The target is a phage baseplate protein from Megamonas funiformis, and the sequence used here may be a single domain of it.

Target sequence: MTSLGSGNFLKGMIIPFYGELKNIPEGWLLCDGTNGTPDLRGKTLIGTGTISDEWGTVTYKVKESGGERLHKLTIKEMPSHNHTGTTNNSGLHNHGLPTTGNYNGGGTGYDDGGGNNPNYTRCFSATNGLHNHNLIINNTGSDNPHNLMQPYLVVNYIIKI

Starting binder, a 63-residue minibinder: LKAEVKEILKILDDFIKKAKNPNFKKYIKLVKKYAKKAKSPAEVERYREHLALMREEIEEENQ

Predicted starting complex, target first:
Amino acid sequence: MTSLGSGNFLKGMIIPFYGELKNIPEGWLLCDGTNGTPDLRGKTLIGTGTISDEWGTVTYKVKESGGERLHKLTIKEMPSHNHTGTTNNSGLHNHGLPTTGNYNGGGTGYDDGGGNNPNYTRCFSATNGLHNHNLIINNTGSDNPHNLMQPYLVVNYIIKI
Amino acid sequence: LKAEVKEILKILDDFIKKAKNPNFKKYIKLVKKYAKKAKSPAEVERYREHLALMREEIEEENQ
Repeated sequence: MTSLGSGNFLKGMIIPFYGELKNIPEGWLLCDGTNGTPDLRGKTLIGTGTISDEWGTVTYKVKESGGERLHKLTIKEMPSHNHTGTTNNSGLHNHGLPTTGNYNGGGTGYDDGGGNNPNYTRCFSATNGLHNHNLIINNTGSDNPHNLMQPYLVVNYIIKI
Repeated sequence: LKAEVKEILKILDDFIKKAKNPNFKKYIKLVKKYAKKAKSPAEVERYREHLALMREEIEEENQ
């Protein structure tokens, strides 16, 4: 009967362990922040060091933690975009000018009296009616956070004491 | 803080008695060894979750 005793592992080594607490080898503890262990509950491991990219430089130091399980977008995080739209045409009109008598003959003009033909108004005011309308555009979206978790399988992390 | 640590130690002693697996007994004893050194309320709270995990496995073991 062979055993993978603690003699093969150095104090401070952390390994993934796919098993129940009762099967954790002697000299190892669950990494849950008790007993001086790091709290690895719900965390993945990341290497130390400094990286640089087009958005800047970041340094990861041992014992640091971070990240989000869920993220709620802010307006500043949305891609720039626009919307277009139109309203239906409306508002075409003109105004007839008043007339008071018969003109002799057809046409447009102000009535000045005389004549026995029916007056037909063909004079029109300048075009008017320029105005605008308020649009009410209701909100959409629910501001719910979205998932940031990659596909995962949970294991215990254990540390050699 | 000291009263809470004493409560945790009593629960761990109970688990040592109830656990059937010899390796599990050793694990619980190791946890107990370090539990006396708990220094903060946050650490005490994390022990409660650890204890809940142990209790679940002990109950499965006894079914």

All structures and all changes in binding described here are computed, not measured in a laboratory.

The first variant carries one edit to the starting design, which is the first incumbent: H50Q, on the binder's third helix. It is expected to be a far weaker binder, and the incumbent stays. In the incumbent, H50 packs against the target's L30 and D32 and hydrogen-bonds to D32 and T34. With glutamine there, the model no longer settles on a reliable way for the binder to dock, so no new contacts can be read. Glutamine is polar and can hydrogen-bond, but it has no ring; the likely loss is the flat aromatic surface that histidine offers alongside its polar groups.

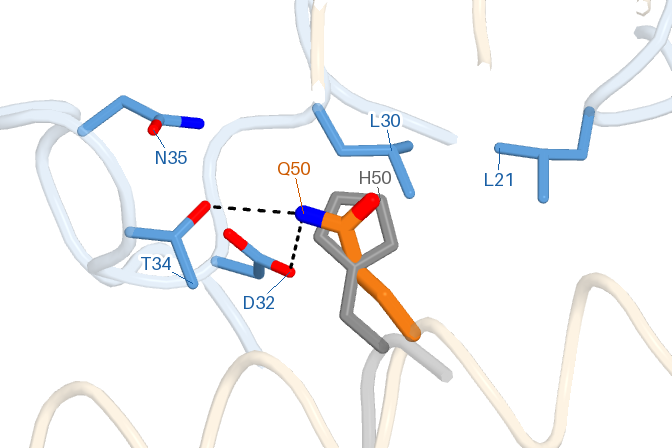
H50Q in close-up, with the old side chain in gray, the new one in orange and the target's L21, L30, D32, T34 and N35 in blue. The close-ups each come from a single predicted structure, whose polar contacts are dashed; the discussion ignores those that don't recur across predictions.

The next variant combines F24W and K26H on the second helix with Y47Q on the third. Predicted affinity is about unchanged, so the incumbent is kept. W24 covers the target's L21 and K22 just as F24 did. K26 had a salt bridge with the target's E26, while H26 only packs against it. Y47 packed on T34 and N35 and hydrogen-bonded to N35 through both its side chain and its backbone; Q47 keeps one hydrogen bond to N35. Nearby, the binder's N23 gives up its hydrogen bonds to the backbone of the target's K22 and I24 and bonds to the target's own N23 instead. Gains and losses may offset each other, but the three edits cannot be separated.

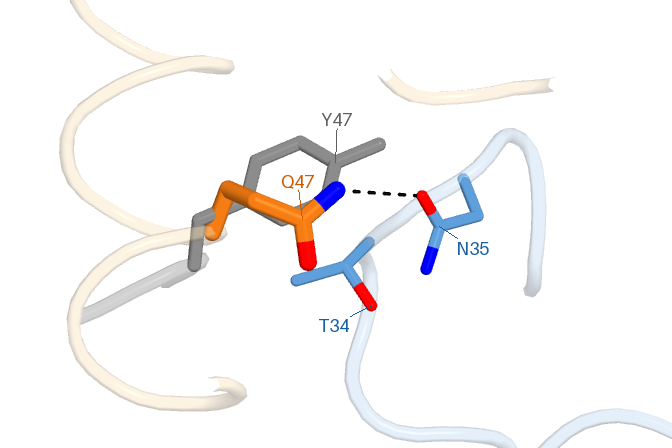
Y47Q in close-up, near the target's T34 and N35.

N21T, in the loop before the second helix, comes together with Y27V on that helix and E57H on the third. The set is predicted to impair binding severely, and none of it is carried forward. N21 makes only marginal contact with the target's K22 and N23. Y27 does more, packing on I24 and L29 and hydrogen-bonding to the backbone of L30. E57 hydrogen-bonds to the backbone of L21 and K22, although it sits close to the like-charged E20. The variant has no dependable docked model. Valine lacks tyrosine's ring and hydroxyl, which is a plausible part of the problem, but the blame cannot be assigned to one edit.

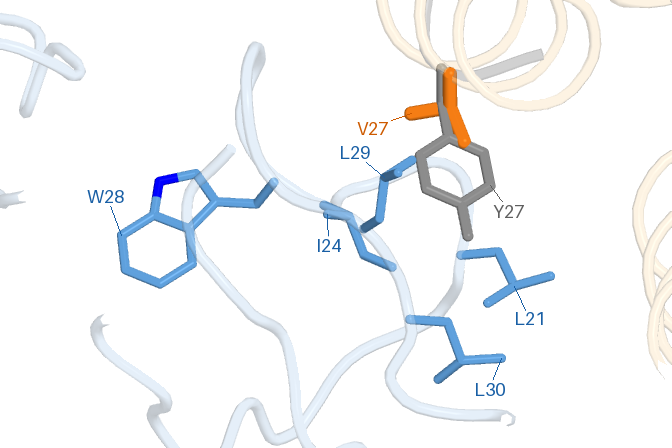
Y27V laid onto the earlier design's pose, with the target's L21, I24, W28, L29 and L30.

Three edits on the second helix follow: N23A, F24S and L30I. Predicted affinity falls a long way, and the incumbent remains. The binder's N23 hydrogen-bonds to the backbone of the target's K22 and I24, F24 packs on L21 and K22, and the binder's L30 packs on G27 and L29. Once all three are changed, the docking can't be modelled with confidence. Alanine cannot make N23's side-chain hydrogen bonds, and serine offers far less nonpolar surface than phenylalanine, so either could contribute; L30I is a milder change in chemistry. The variant doesn't show how the loss divides.

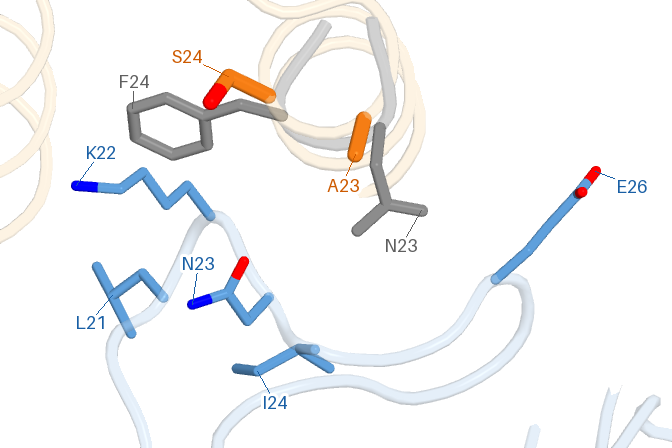
N23A and F24S laid onto the earlier design's pose, with the target's L21, K22, N23, I24 and E26.

L53W is a single edit on the third helix. It is expected to be a much weaker binder and is not kept. L53 sits at the edge of the target's L21 and L30, touching both only lightly. With tryptophan in its place, the predicted complex loses its definition. Both side chains are nonpolar, so the likelier difficulty is size: tryptophan is much bulkier than leucine.

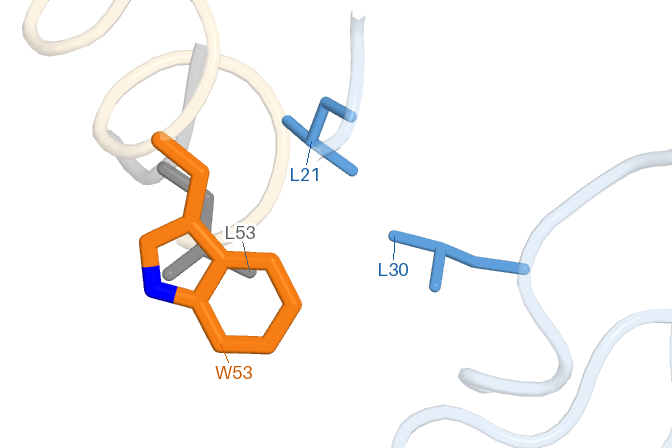
L53W in close-up, beside the target's L21 and L30.

The next variant places three arginines on the third helix: E43R, L53R and E57R. It is predicted to impair binding severely, leaving the incumbent in place. E43 lies at the margin of the target's G33, T34, N35 and G36, L53 is near L21 and L30, and E57 holds the backbone of L21 and K22. No reliable docked arrangement emerges. Arginine at 57 would remove the like charge near the target's E20, yet any such benefit does not rescue the set. Arginine at 53 puts a long, charged group beside leucines, a plausible cost, though the edits are not tested apart here.

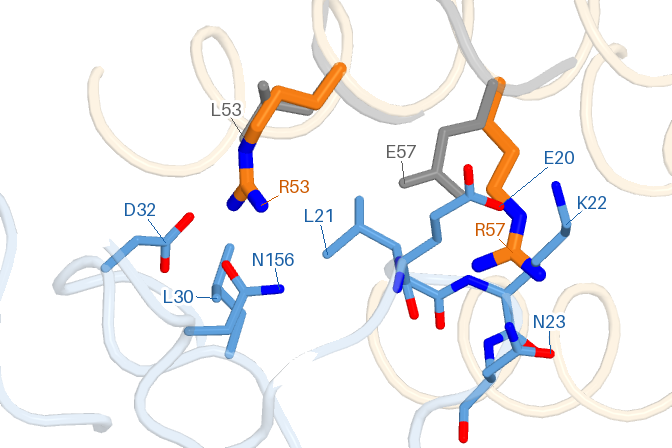
L53R and E57R laid onto the earlier design's pose, with the target's E20, L21, K22, N23, L30, D32 and N156.

At position 50 again, the edit is H50R. Predicted affinity decreases greatly, and histidine stays. H50 serves the target's L30, D32 and T34 by packing and hydrogen bonding. Arginine could in principle pair with the negative D32, but the model finds no trustworthy pose for it. As with glutamine, the compact ring is gone, and arginine is also longer, so charge alone seems a poor substitute.

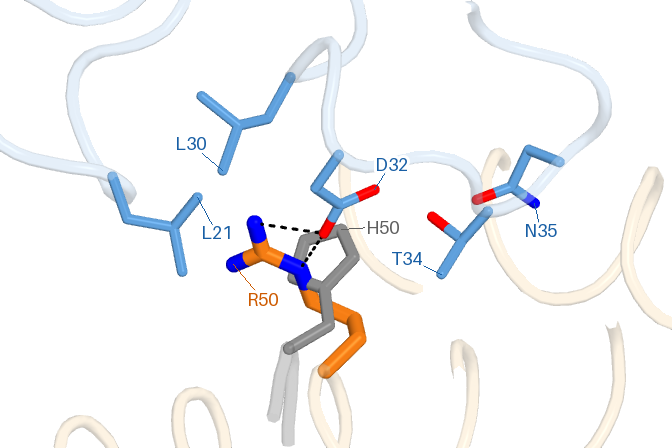
H50R in close-up, with the target's L21, L30, D32, T34 and N35.

E49D shortens an acidic side chain on the third helix. It is expected to be a stronger binder and becomes the new incumbent. E49 packed on the target's R41 and formed a salt bridge with it. D49 keeps the salt bridge while losing the packing, and the backbone of the binder's V31 gains a hydrogen bond to the target's N35. The shorter acid retains the charge that suits R41, but the contacts do not fully explain why it should be better than glutamate.

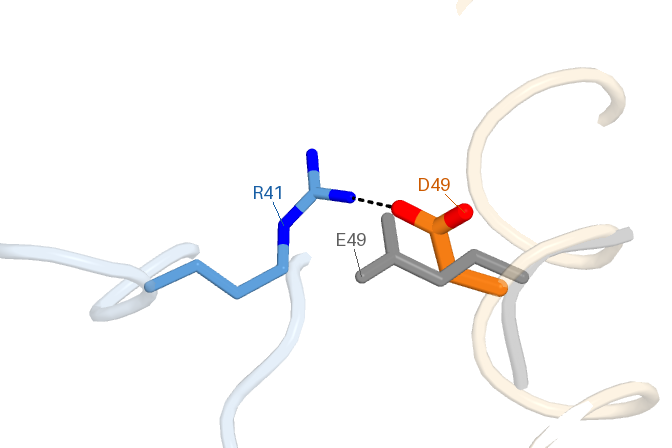
E49D in close-up, beside the target's R41.

With D49 in place, H50N is the next edit. It is expected to be a far weaker binder, so the incumbent is unchanged. Asparagine can hydrogen-bond, but it is smaller than histidine and has no ring to lay against the target's L30 and D32. The docking again becomes uncertain. Glutamine, arginine and asparagine share that missing ring, which is the simplest inference that fits all three.

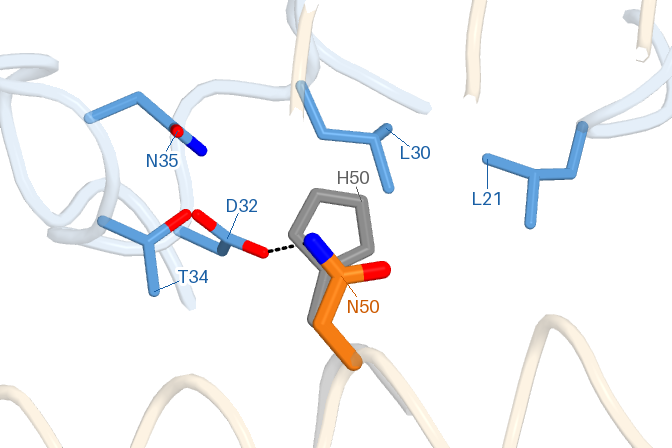
H50N in close-up, with the target's L21, L30, D32, T34 and N35.

Y27K replaces the second helix's tyrosine with a flexible, positively charged side chain. Predicted affinity drops sharply, and the edit is dropped. Here the contacts can be compared. Y27 packs on the target's I24 and L29 and hydrogen-bonds to the backbone of L30; K27 packs on K22 and I24 and bonds to the backbone of I24 instead. Around it, F24 loses its packing on L21 and K26 its salt bridge with the target's E26. Lysine lacks the aromatic face that tyrosine lays against this nonpolar patch, and it brings a positive charge close to the target's K22.

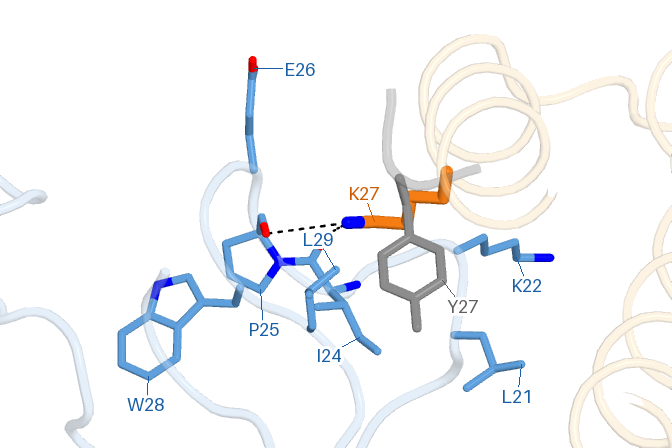
Y27K in close-up, with the target's L21, K22, I24, P25, E26, W28 and L29.

Y27N and V31I on the second helix are joined by E57M on the third. The variant is predicted to bind far more weakly, and the incumbent stands. Y27 supplies packing and a hydrogen bond near L29 and L30, V31 hydrogen-bonds to N35 through its backbone, and E57 holds the backbone of L21 and K22. None of these contacts can be traced in the variant, whose pose is unreliable. Asparagine has no ring and methionine cannot reproduce glutamate's charged hydrogen bonding; either may matter, but the combination hides their shares.

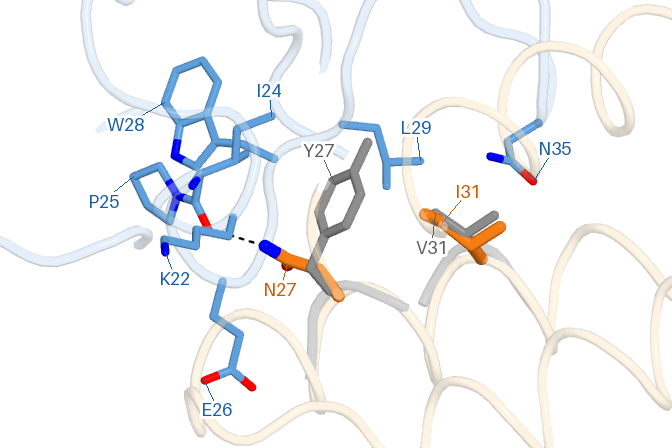
Y27N and V31I in close-up, with the target's K22, I24, P25, E26, W28, L29 and N35.

Another triple edit pairs N23Q and V31T on the second helix with R46N on the third. Predicted affinity stays about level, and the incumbent is retained. Q23 still hydrogen-bonds to the backbone of the target's I24 and adds packing on P25, but loses the bond to K22. T31 hydrogen-bonds to N35 through its side chain, where V31 had used its backbone. R46 had sat close to the like-charged R41; N46 hydrogen-bonds to R41 but gives up the bond to the backbone of G33. Elsewhere, the binder's L30 loses its packing on G27 and L29. The mixed contacts fit a level result without showing what each edit does.

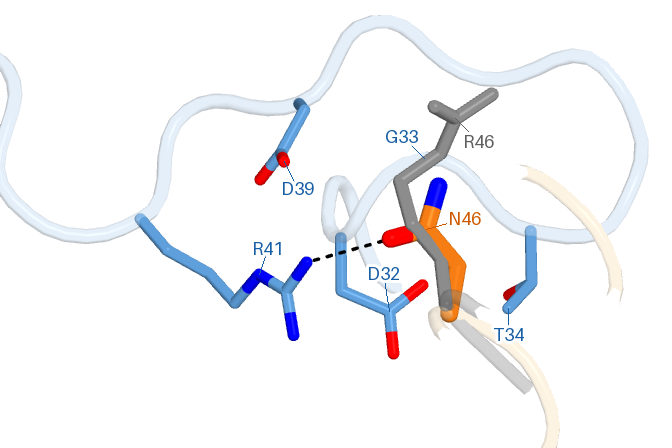
R46N in close-up, with the target's D32, G33, T34, D39 and R41.

D49S tests the acid at position 49 by itself. It is expected to be a weaker binder, so aspartate stays. D49's salt bridge with the target's R41 is gone, and S49 makes only slight contact there. E43 also loses its hydrogen bond to the backbone of N35. Serine is polar but uncharged, so losing the charge pairing is the likely main cost.

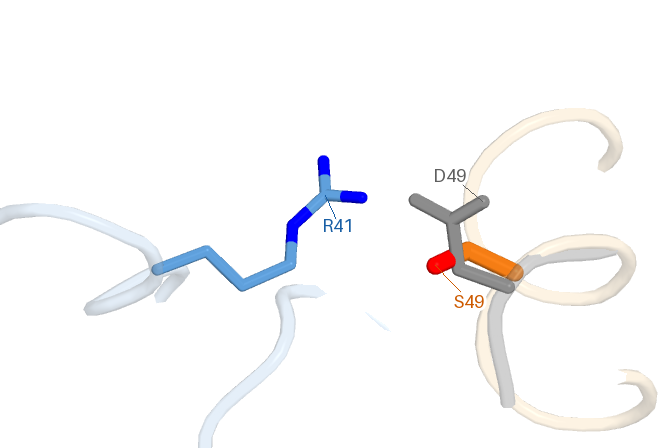
D49S in close-up, beside the target's R41.

F24N is a single edit on the second helix. Predicted affinity falls heavily, and the incumbent holds. F24 packs on the target's L21 and the nonpolar part of K22's surroundings; asparagine leaves no dependable docked model. It is small and polar where an aromatic ring had lain, and that loss of nonpolar surface is the likely reason.

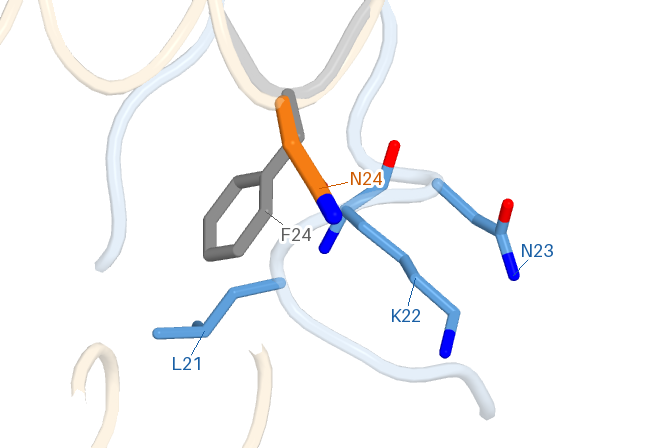
F24N laid onto the earlier design's pose, with the target's L21, K22 and N23.

Y27F is combined with E43N and D49N on the third helix. The variant is predicted to impair binding severely and is not carried forward. Phenylalanine keeps the ring of Y27 but not the hydroxyl, and so cannot make the side-chain hydrogen bond to the backbone of L30. E43 bonds to the backbone of N35, and D49 pairs with R41; both edits remove a negative charge. The interface is no longer modelled with confidence. Removing the acid at 49 is a likely contributor, given D49S, but the cost of the missing hydroxyl remains unisolated.

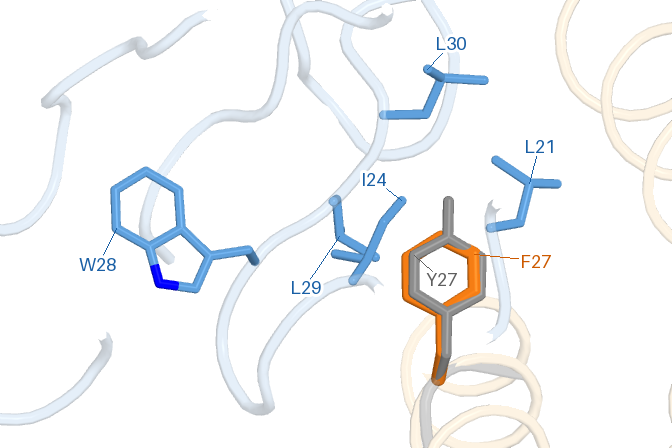
Y27F laid onto the earlier design's pose, with the target's L21, I24, W28, L29 and L30.

K26R exchanges one positive side chain for another on the second helix. Predicted affinity is nearly the same, so the incumbent stays. K26's salt bridge with the target's E26 gives way to packing on E26 and a hydrogen bond to the backbone of I24. Y34 gains packing on L29, while the hydrogen bonds from V31's backbone and from E43 to N35 are lost. Keeping the positive charge near E26 plausibly makes this a mild exchange.

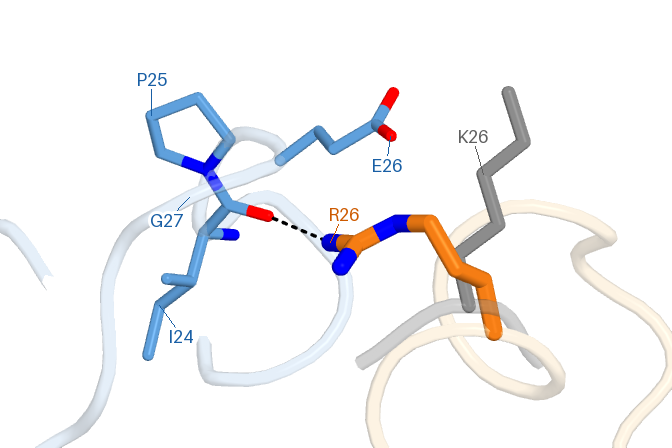
K26R in close-up, with the target's I24, P25, E26 and G27.

L53V trims the leucine on the third helix. The variant is expected to bind about as well as the incumbent, which is kept. V53 packs on the target's L21, where L53 had made only light contact, while the backbone hydrogen bond from V31 to N35 disappears. A smaller nonpolar side chain seems acceptable here, in keeping with bulk being the trouble with tryptophan.

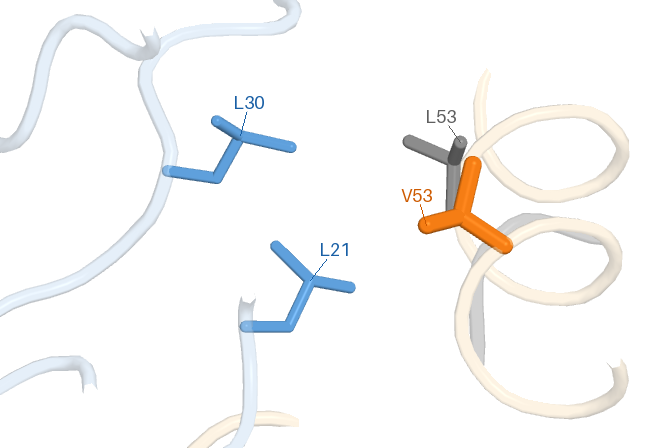
L53V in close-up, beside the target's L21 and L30.

K26R returns, now with V31T and R46N. Together they are predicted to improve binding, and all three join D49 in the new incumbent. R26 bonds to the backbone of the target's I24 and packs on E26. N46 keeps R46's hydrogen bond to the backbone of G33 and adds one to R41, replacing two like charges held close together. T31 makes little contact with N35. Y27 and H50 both gain packing on L21, although the binder's L30 loses its packing on G27 and L29. Easing the repulsion at R41 is a reasonable inference, but the gain belongs to the set: K26R alone is about neutral, and V31T with R46N is also about neutral when accompanied by N23Q.

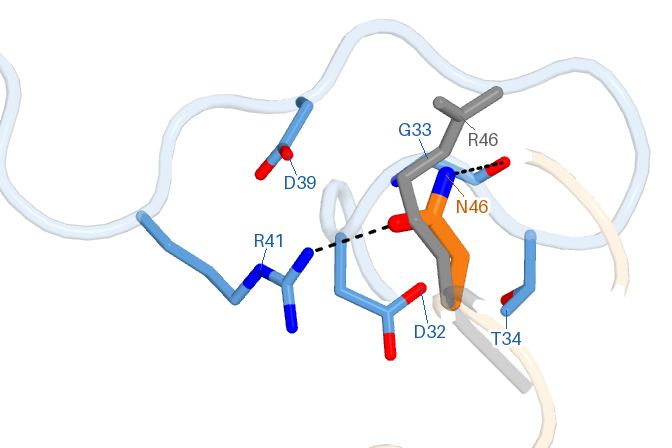
R46N in close-up, with the target's D32, G33, T34, D39 and R41.

Y27I is made on this new incumbent. It is expected to be a weaker binder, and tyrosine remains. Y27 packs on the target's L21, I24 and L29 and hydrogen-bonds to the backbone of L30. I27 packs only on K22 and I24 and makes no such bond, and F24 loses its packing on L21. Isoleucine is nonpolar, but it has neither the ring nor the hydroxyl, so greasiness alone does not appear to replace tyrosine.

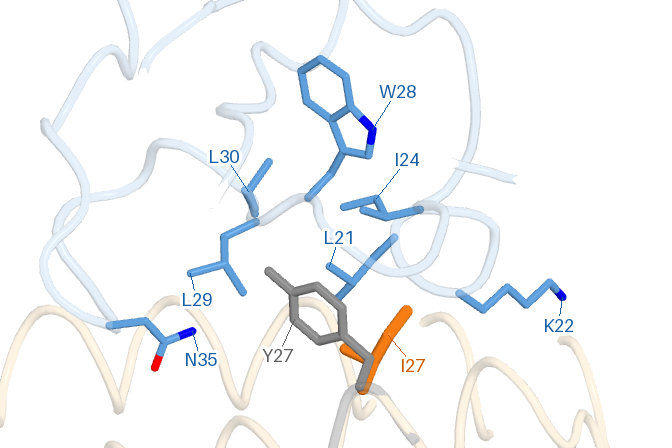
Y27I in close-up, with the target's L21, K22, I24, W28, L29, L30 and N35.

The overall best is therefore the starting design with K26R, V31T, R46N and E49D, and it is predicted to be a far stronger binder than the start.

Final binder: LKAEVKEILKILDDFIKKAKNPNFKRYIKLTKKYAKKAKSPAEVENYRDHLALMREEIEEENQ

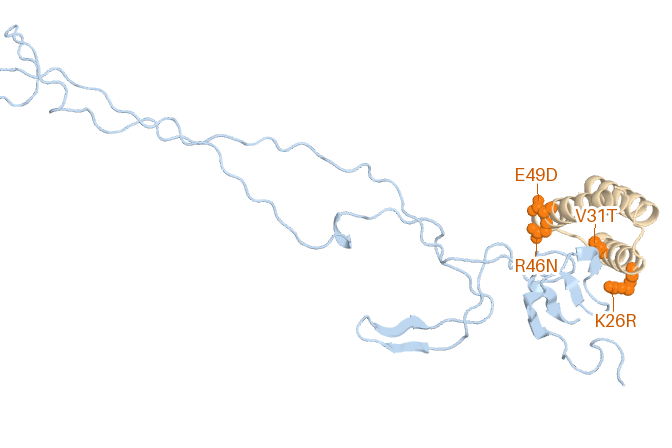
The whole final complex, with the target in pale blue, the binder in pale orange and the side chains that differ from the start as orange spheres.

The predictions favor a binder that lays two aromatic side chains from its second helix over the target's L21 to L30 stretch. Position 27 wants tyrosine: lysine and isoleucine each cost predicted affinity alone, and valine, asparagine and phenylalanine appear only in failing combinations. Position 24 wants an aromatic ring. Asparagine fails there alone, while tryptophan is tolerated within a neutral set. At 26, a positive side chain suits the target's E26, and lysine and arginine are nearly interchangeable.

On the third helix, histidine at 50 is the least replaceable residue tried, since glutamine, arginine and asparagine all fail alone beside L30, D32 and T34. Position 49 needs an acid facing the target's R41, with aspartate favored over glutamate and serine weaker. Position 46, near the same arginine, accepts a neutral, polar asparagine, though its own benefit is unproven. Position 53 should stay modest and nonpolar: valine is fine, tryptophan too much, and arginine doubtful because it was tried only in a set. Glutamate at 57 is best left alone, since every variant that changes it fails, but always alongside other edits. The things to avoid are lost rings at 24, 27 and 50, lost negative charge at 49, and added bulk at 53.